Interviewer: Our target is an HNH endonuclease domain-containing protein. Its sequence is: MALKKLCPKCGCLISMTEKLCQKCMPKYEQEKKESNKLYDRRYRNKRSTEFYHSKSWLIVREQIRQRDNGLCKLCLRNKKIRSMDMVHHIEELREKYNKRLGKDNLICLCNKCHNAVHAEYSNGNKASMQEELRRLIDRRGY

The starting design, a 66-residue minibinder, is: SQEEENFERVLRVVELIPRLKKRRAAGIDDGESRRIRREIEELIDELAKDPQLAGYVKAMRANAAQ

Computed backbone of the complex, before any changes:
Amino acid sequence: MALKKLCPKCGCLISMTEKLCQKCMPKYEQEKKESNKLYDRRYRNKRSTEFYHSKSWLIVREQIRQRDNGLCKLCLRNKKIRSMDMVHHIEELREKYNKRLGKDNLICLCNKCHNAVHAEYSNGNKASMQEELRRLIDRRGY
Amino acid sequence: SQEEENFERVLRVVELIPRLKKRRAAGIDDGESRRIRREIEELIDELAKDPQLAGYVKAMRANAAQ
């Protein structure tokens, strides 16, 4: 007589080598994936918050503001003079943390241009938008 | 117009600051370096007359001083 055990989730009989029945195992694996995704997101959010308050960021942000003459680089390319509002990470902080302080990854934008850049990132044009931004800092990359 | 003239002034400042920095890094402080510095200051002083430009005028001065 082959030994059997109860599925811990639903109580049906399963073989001694199974963790969960064929009904419960896919649900468990999906729940585990979702839990891992939530944990990773919370870690990256905490790390990003800490980074933006760091002394290293404040120093580099000011260096980039001076490099870009306090101007939105996209507005300047479009022949408009507009003050920057923020320093944008071309490779996003949550995706490429090791580039967080790289001056070749940082560019001054106004809020309007920043919103437009994020729209391009979301619209399937991320790589081409990133390449354009890199060209803007290289043209006068002193 | 004033806006067009200021745009051309900004482009000129953006061009000149890297030249001055390159000469400064090479230890060159001759008549040409002094002329570039004077032109940058004159351009920035004219831009400073527009209060809407005050924020980036401050950044340009800091950048030029490095």
């Amino acid at each position: 007589m082959a030994l059997k055990k109860l599925c811990p989730k639903c109580g049906c009989l399963i073989s001694m080598t199974e963790k969960l029945c064929q009904k419960c195992m896919p649900k468990y694996e999906q729940e585990k994936k979702e839990s891992n995704k939530l944990y990773d997101r919370r870690y990256r959010n905490k790390r990003s918050t800490e980074f933006y308050h760091s002394k290293s960021w404040l120093i580099v942000r000011e260096q980039i503001r001076q490099r870009d003459n306090g101007l939105c680089k996209l507005c300047l390319r479009n022949k408009k003079i507009r003050s920057m509002d923020m320093v944008h990470h071309i490779e996003e902080l949550r995706e490429k943390y090791n580039k967080r302080l790289g001056k070749d990854n940082l560019i001054c934008l106004c809020n309007k241009c920043h919103n437009a850049v994020h729209a391009e990132y979301s619209n399937g044009n991320k790589a081409s938008m990133q390449e354009e931004l890199r060209r803007l800092i290289d043209r006068r990359g002193y | 117009s004033q806006e067009e003239e200021n745009f051309e002034r900004v482009l000129r400042v953006v061009e000149l600051i890297p030249r001055l920095k390159k000469r400064r890094a090479a230890g060159i402080d001759d008549g040409e370096s002094r002329r570039i510095r004077r032109e940058i200051e004159e351009l920035i002083d004219e831009l400073a007359k527009d209060p809407q430009l005050a924020g980036y005028v401050k950044a340009m001065r800091a950048n030029a001083a490095q």

What is the site like?

Designer: Structures and outcomes alike are computed rather than measured, so read every binding effect as a prediction. The target offers a hydrophobic patch of Leu71, Leu76 and Ile81 beside polar Gln66 and Asn69, with basic residues around the edge. The binder meets it with helix 1, through Phe7, Val10 and Val14, and with helix 3, from Tyr56 to Asn63. Its last residue, also a Gln66, hydrogen-bonds to target Gln66.

Interviewer: Take that design as the baseline, and imagine a candidate differing only by p.Pro18Ala. How would its affinity compare?

Designer: Predicted affinity is comparable, so the baseline stays. Alanine usually suits a helix better than proline, but neither makes a consistent target contact from this spot in helix 1.

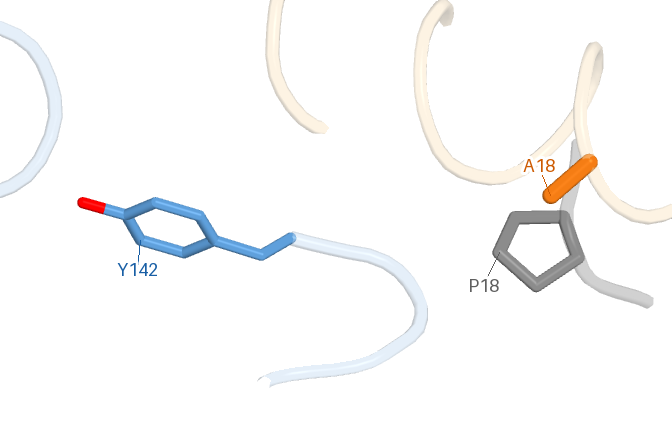
Binder p.Pro18Ala with target Tyr142; close-ups show the old side chain in gray, the new in orange and target residues in blue. In every panel, a dashed line is a polar contact in that particular model; the text goes by what most predictions agree on, which may be fewer bonds.

Interviewer: Does p.Val10Leu leave the target bound more firmly?

Designer: No, less firmly, by prediction. Binder Val10 rests against target Ile81, whereas the leucine version has no reliable placement. Leucine's longer shape may fit poorly here.

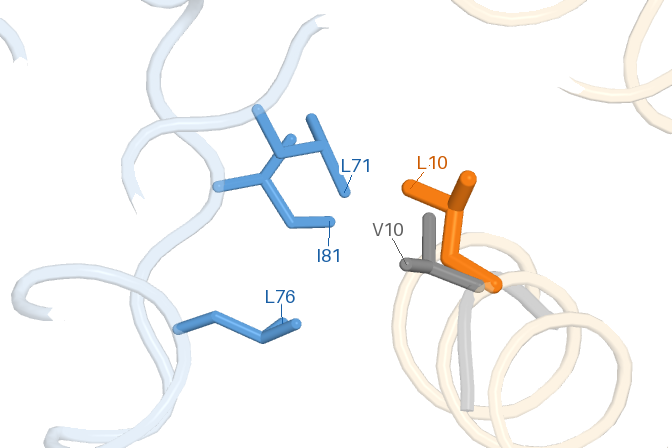
Binder p.Val10Leu with target Leu71, Leu76 and Ile81.

Interviewer: Does p.Val10Lys/p.Glu15Arg compromise recognition?

Designer: Yes, predicted recognition suffers, and the binder's placement becomes uncertain. Lysine brings a charge to where valine meets target Ile81, and arginine replaces a glutamate that grazes target Arg140. Either could be unfavorable.

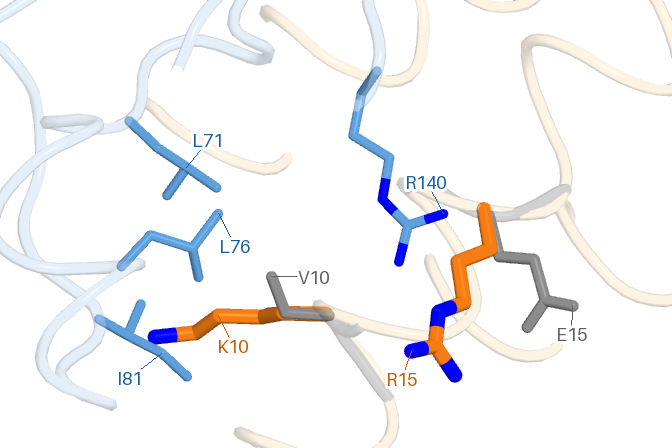
Binder p.Val10Lys/p.Glu15Arg laid onto the earlier pose, with target Leu71, Leu76, Ile81 and Arg140.

Interviewer: What does p.Val10Ile do to the strength of the complex?

Designer: Nothing notable in the prediction, so valine stays. Isoleucine keeps the contact with target Ile81. Like valine, it branches next to the backbone, which may be why it is tolerated where leucine is not.

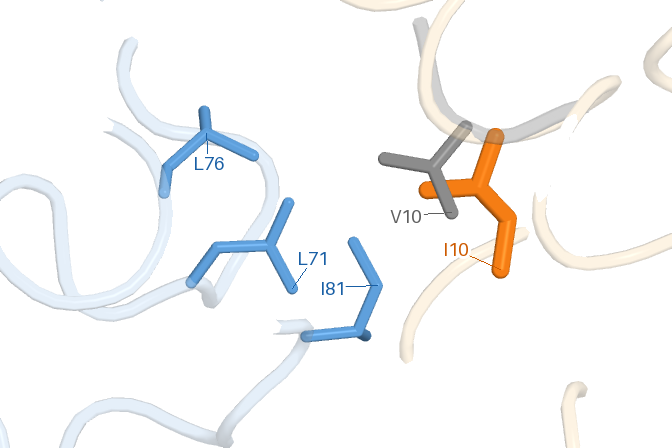
Binder p.Val10Ile with target Leu71, Leu76 and Ile81.

Interviewer: How would affinity compare with p.Asn6Phe/p.Met60Thr?

Designer: It is predicted to be lower. In the baseline, binder Asn6 only brushes target Ile81, while Met60 lies against target Asn69. The candidate finds no dependable arrangement. Threonine may be too short to replace methionine, though the phenylalanine could also matter.

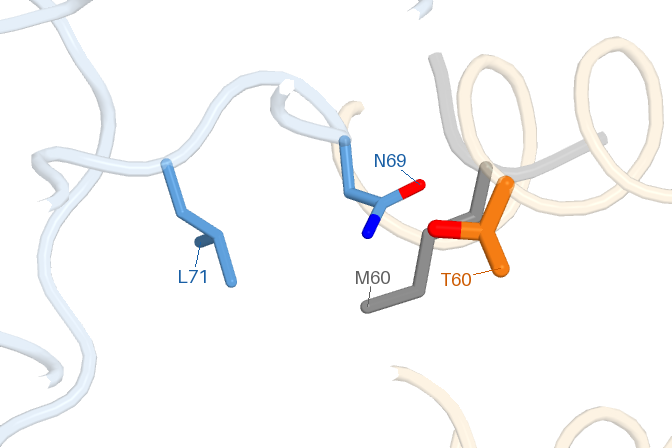
Binder p.Met60Thr with target Asn69 and Leu71.

Interviewer: Is the target held more firmly with p.Asn63Asp?

Designer: No, about as firmly in the model, and the baseline stands. Binder Asn63 hydrogen-bonds to target Asn69 and the backbone of target Gln66. Aspartate instead forms a salt bridge with target Arg65, while helix 3 loses some packing and other contacts appear. It looks like an even trade.

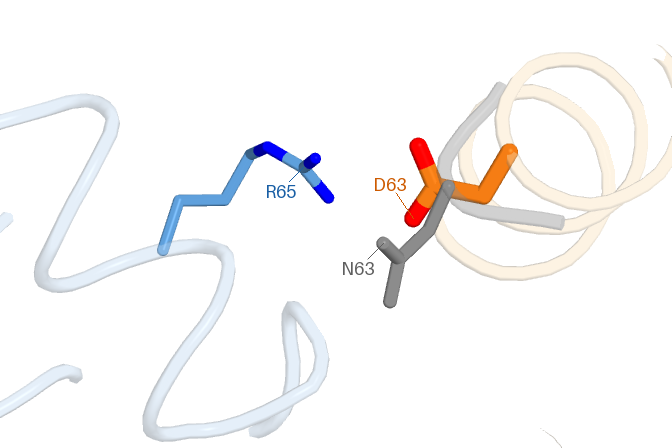
Binder p.Asn63Asp with target Arg65, the old binder laid onto the new pose.

Interviewer: Does p.Leu11Tyr/p.Tyr56Met/p.Ala62Tyr compromise recognition?

Designer: No, predicted recognition is essentially unaffected, and none is kept. Binder Tyr11 makes no steady contact, and Tyr62 meets target Gln66 as alanine does. Met56 retains target Leu71 but gives up target Gly70 and Ile81, which suggests the aromatic ring is dispensable.

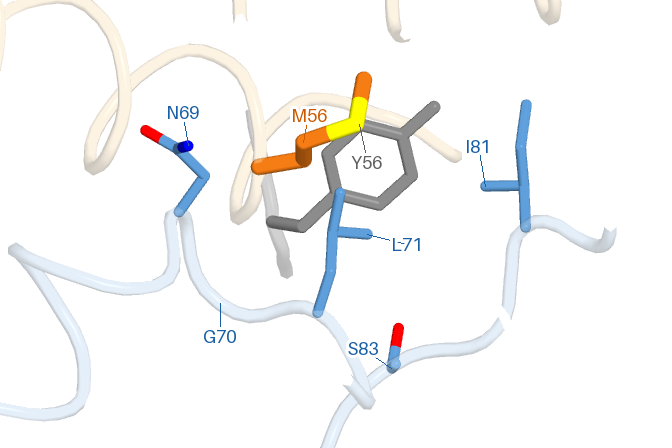
Binder p.Tyr56Met with target Gly70, Leu71 and Ile81.

Interviewer: What does p.Phe7Leu/p.Lys58Glu do to the complex?

Designer: It greatly strengthens the modelled complex and becomes the baseline. Binder Leu7 covers target Lys79 and Ile81, as phenylalanine does. On helix 3, Lys58 has no steady partner, but Glu58 forms a salt bridge with target Arg65. Binder Leu11 also gains packing with target Leu76, and Asn63 with target Arg67. The charge reversal is an appealing explanation, but the mutations arrive together and share the credit.

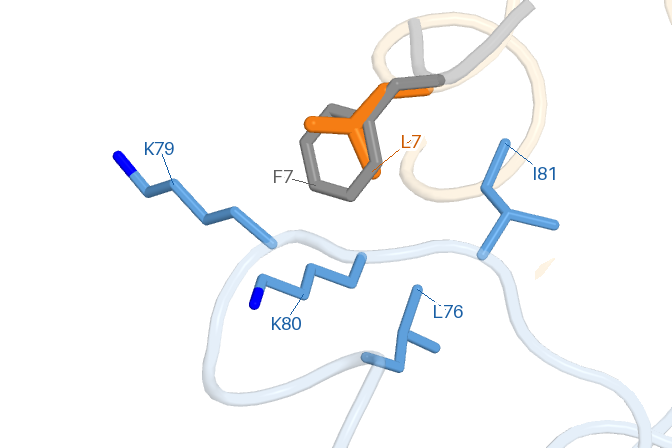
Binder p.Phe7Leu with target Leu76, Lys79, Lys80 and Ile81.

Interviewer: Imagine adding only p.Met60Gln. How does affinity compare?

Designer: Predicted affinity is far lower. Binder Met60 leans on target Asn69, and with glutamine the binder cannot be placed reliably. The two side chains are similar in length, so methionine's nonpolar character probably matters.

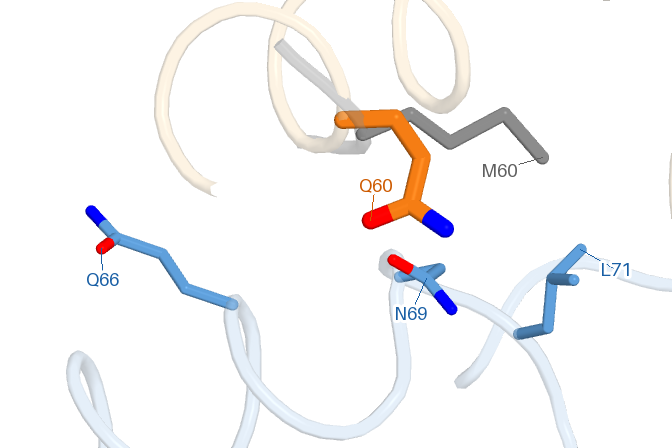
Binder p.Met60Gln laid onto the earlier pose, with target Gln66, Asn69 and Leu71.

Interviewer: Does p.Tyr56His/p.Ala59Val/p.Gln66Met give a firmer hold?

Designer: No, the expected hold is looser. Binder His56 still reaches target Leu71 and Ser83 but lacks tyrosine's contacts with target Ile81 and Arg82. Val59 stays on target Asn69, and Met66 replaces the terminal hydrogen bond with simple packing. The salt bridge from binder Glu58 also disappears, which may contribute.

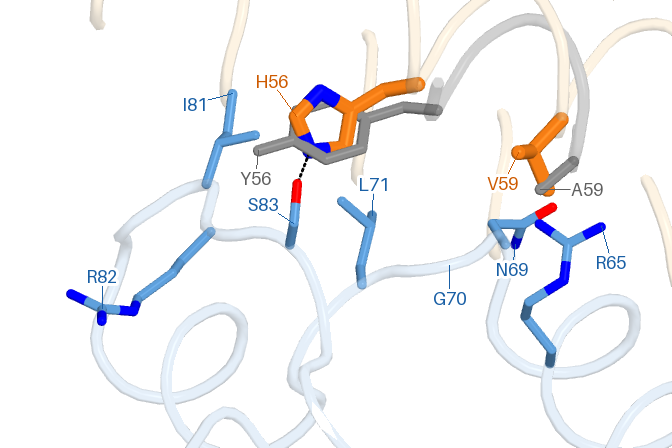
Binder p.Tyr56His/p.Ala59Val with target Arg65, Asn69, Leu71 and Ser83.

Interviewer: Is recognition compromised by p.Asn6Gly/p.Val14Leu/p.Gln66Arg?

Designer: Yes, severely, in the prediction. Binder Asn6 and Val14 only skim the target, while its Gln66 makes a hydrogen bond. The candidate has no trustworthy placement, so contacts cannot identify the cause, although glycine generally destabilizes helices.

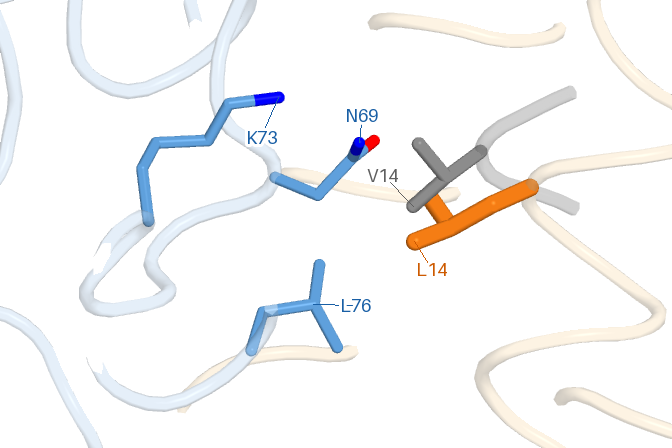
Binder p.Val14Leu with target Asn69, Lys73 and Leu76.

Interviewer: How does p.Pro18Ser/p.Met60Phe affect the strength of the complex?

Designer: It is predicted to weaken it greatly. Binder position 18 remains peripheral. Phe60 keeps target Asn69 and adds target Leu71, but the binder loses its Glu58 salt bridge and the packing of Ala59 and Ala62. The rigid ring may push helix 3 out of place.

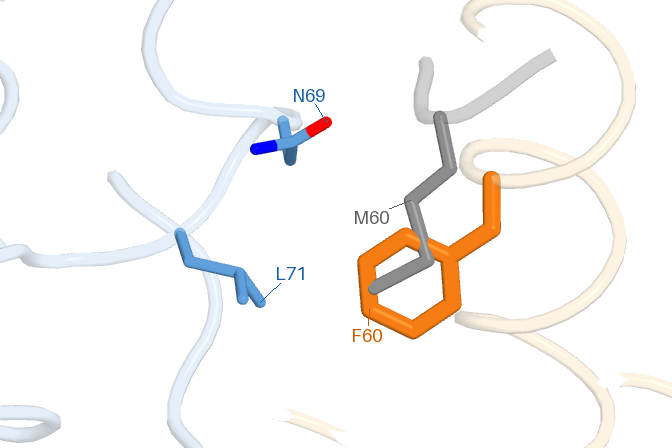
Binder p.Met60Phe with target Asn69 and Leu71.

Interviewer: And how would affinity compare with p.Leu11Trp/p.Gln66Phe?

Designer: Computed affinity is far lower, with no well-defined binding arrangement. Tryptophan may be too bulky where binder Leu11 meets target Leu76, and phenylalanine's side chain cannot hydrogen-bond to target Gln66. Their effects cannot be separated here.

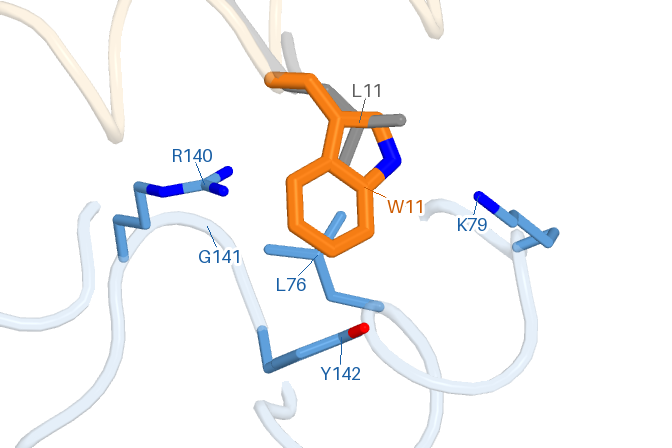
Binder p.Leu11Trp with target Leu76, Lys79, Arg140 and Tyr142.

Interviewer: I'm curious whether p.Tyr56Arg leaves the target bound more firmly.

Designer: Yes, more firmly by prediction, and it becomes the baseline. Tyrosine spreads over target Leu71, Ile81, Arg82 and Ser83, bonding to that serine's backbone. Arginine confines its packing and hydrogen bonding to target Ser83, while binder Val10 gains target Leu76. Removing the ring may let the helices settle better, but the contacts alone do not explain the gain.

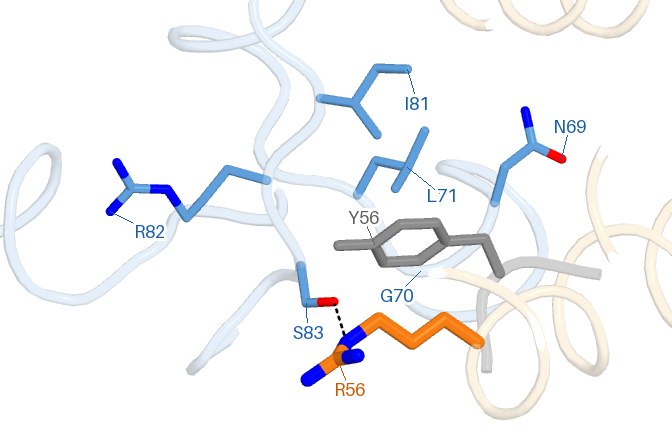
Binder p.Tyr56Arg with target Leu71, Ile81, Arg82 and Ser83.

Interviewer: Does p.Val14Glu/p.Arg56Asn/p.Gln66Asn compromise recognition?

Designer: No, predicted recognition improves, and all three enter the baseline. Where binder Val14 touches target Tyr142, Glu14 forms a salt bridge with target Lys73, hydrogen-bonds to target Asn69 and lies against target Leu76. Binder Asn56 keeps a bond to target Ser83, touches target Leu71 and adds bonds to the backbone of target Asn69 and Gly70. Asn66 preserves the bond to target Gln66. Better polar matching plausibly helps, though no single mutation can claim the gain.

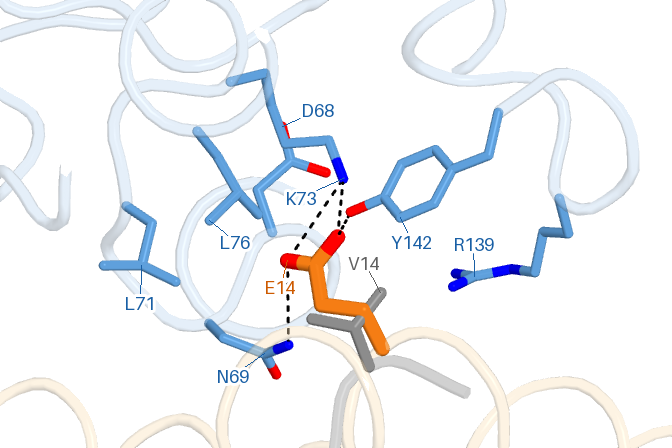
Binder p.Val14Glu with target Asn69, Lys73, Leu76 and Tyr142.

Interviewer: What does p.Val10Leu/p.Leu53Ile/p.Asn63Trp do to the complex?

Designer: It weakens the modelled complex sharply. Binder Leu10 adds target Leu71, and Ile53, in a loop, settles against target Ile81. But Trp63 lacks asparagine's hydrogen bonds to target Asn69 and the backbone of target Gln66 and Arg67, and binder Glu14 loses target Asn69 and Leu76. Extra packing apparently fails to compensate.

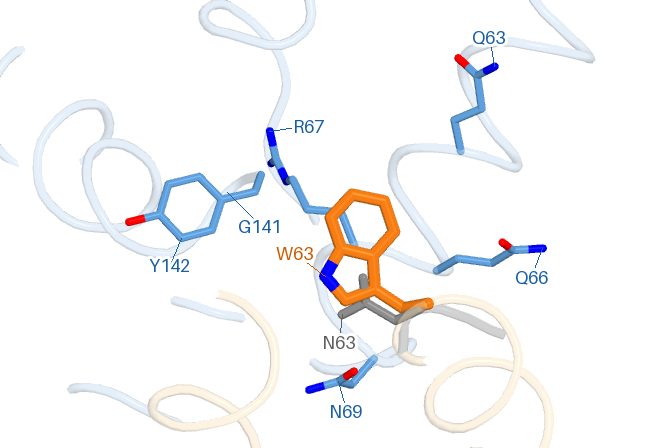
Binder p.Asn63Trp with target Gln66, Arg67, Asn69 and Tyr142.

Interviewer: Suppose the only difference is p.Leu11Lys. How does affinity compare?

Designer: Expected affinity is roughly unchanged, so leucine stays. Lysine gives up target Leu76 and merely grazes target Lys79, and binder Glu14 loses its bond to target Asn69. Neither lost contact seems essential.

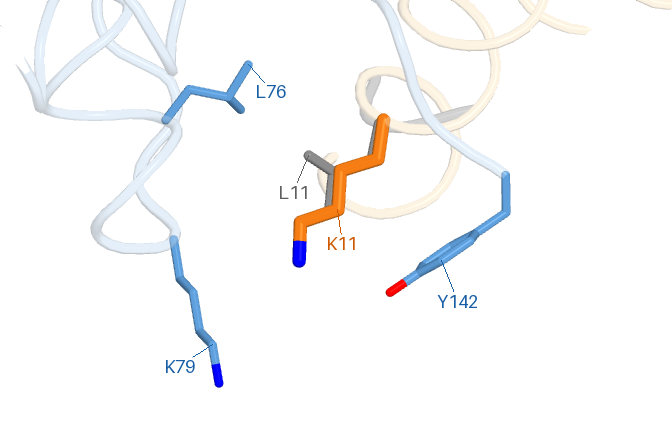
Binder p.Leu11Lys with target Leu76, Lys79 and Tyr142.

Interviewer: Is the target bound more firmly with p.Asn56Phe/p.Glu58Thr?

Designer: No, far less firmly in the prediction, and the binder's position is uncertain. Phenylalanine cannot reproduce the hydrogen bonds of binder Asn56, and threonine lacks the charge that pairs with target Arg65. Either loss could be responsible.

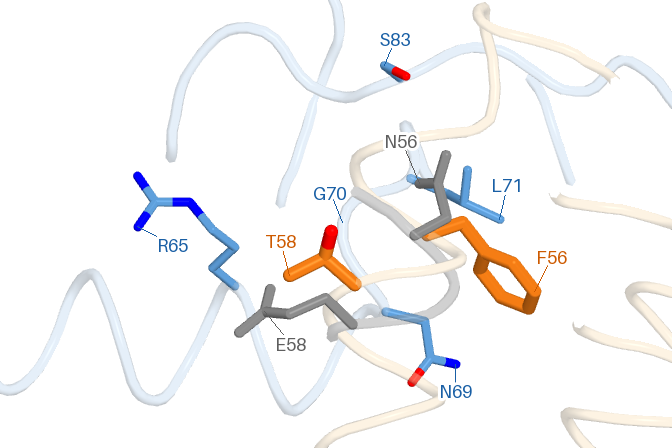
Binder p.Asn56Phe/p.Glu58Thr with target Arg65, Asn69, Gly70 and Ser83.

Interviewer: Does p.Ala59Tyr compromise recognition?

Designer: Yes, predicted recognition declines. Binder Ala59 sits against target Asn69. Tyrosine reaches further, touching target Arg65, Gln66 and Gly70 too and bonding to target Glu62. However, binder Asn56 loses its bond to target Ser83, and Glu58 its salt bridge. The ring seems to make contacts at its neighbors' expense.

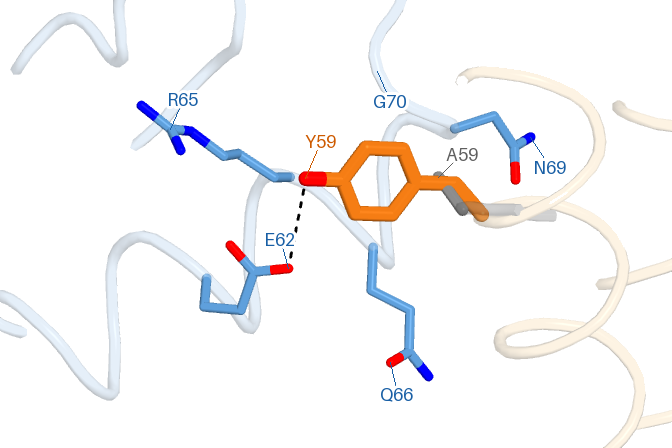
Binder p.Ala59Tyr with target Glu62, Arg65, Gln66, Asn69 and Gly70.

Interviewer: Which design comes out best overall?

Designer: The one carrying p.Phe7Leu/p.Val14Glu/p.Tyr56Asn/p.Lys58Glu/p.Gln66Asn. It is predicted to bind far better than the start, with a confidently modelled interface. Its sequence is: SQEEENLERVLRVEELIPRLKKRRAAGIDDGESRRIRREIEELIDELAKDPQLAGNVEAMRANAAN

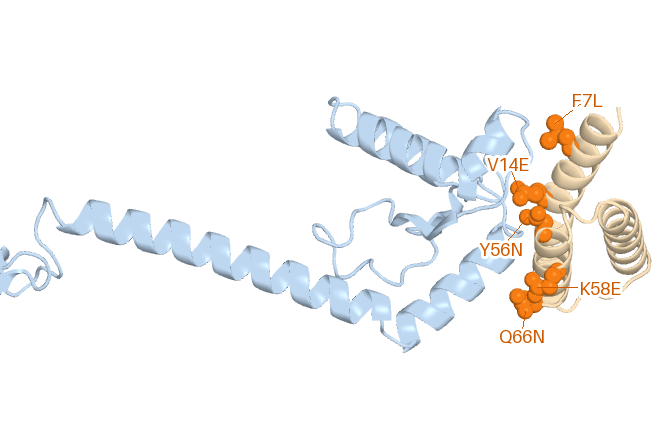
The final complex, with the target pale blue, the binder pale orange and side chains that differ from the start as orange spheres.

Interviewer: So what does this target want from a binder?

Designer: On helix 1, the predictions favor modest aliphatic side chains, Leu7 and Val10, over the target's Leu76 and Ile81 patch. Position 10 tolerates isoleucine but disfavors leucine, while position 11 accepts even lysine. The favored designs also set acids opposite the target's basic rim, Glu14 at target Lys73 and Glu58 at target Arg65, although neither is assessed alone.

On helix 3, they favor compact hydrogen-bonding residues, Asn56 and Asn63, against the target backbone, with small Ala59 and flexible, nonpolar Met60 on target Asn69. A terminal amide pairs with target Gln66. They argue against a polar residue at binder position 60 and against large rings at 59, and probably at 60 and 63, where added packing comes with lost hydrogen bonds or salt bridges.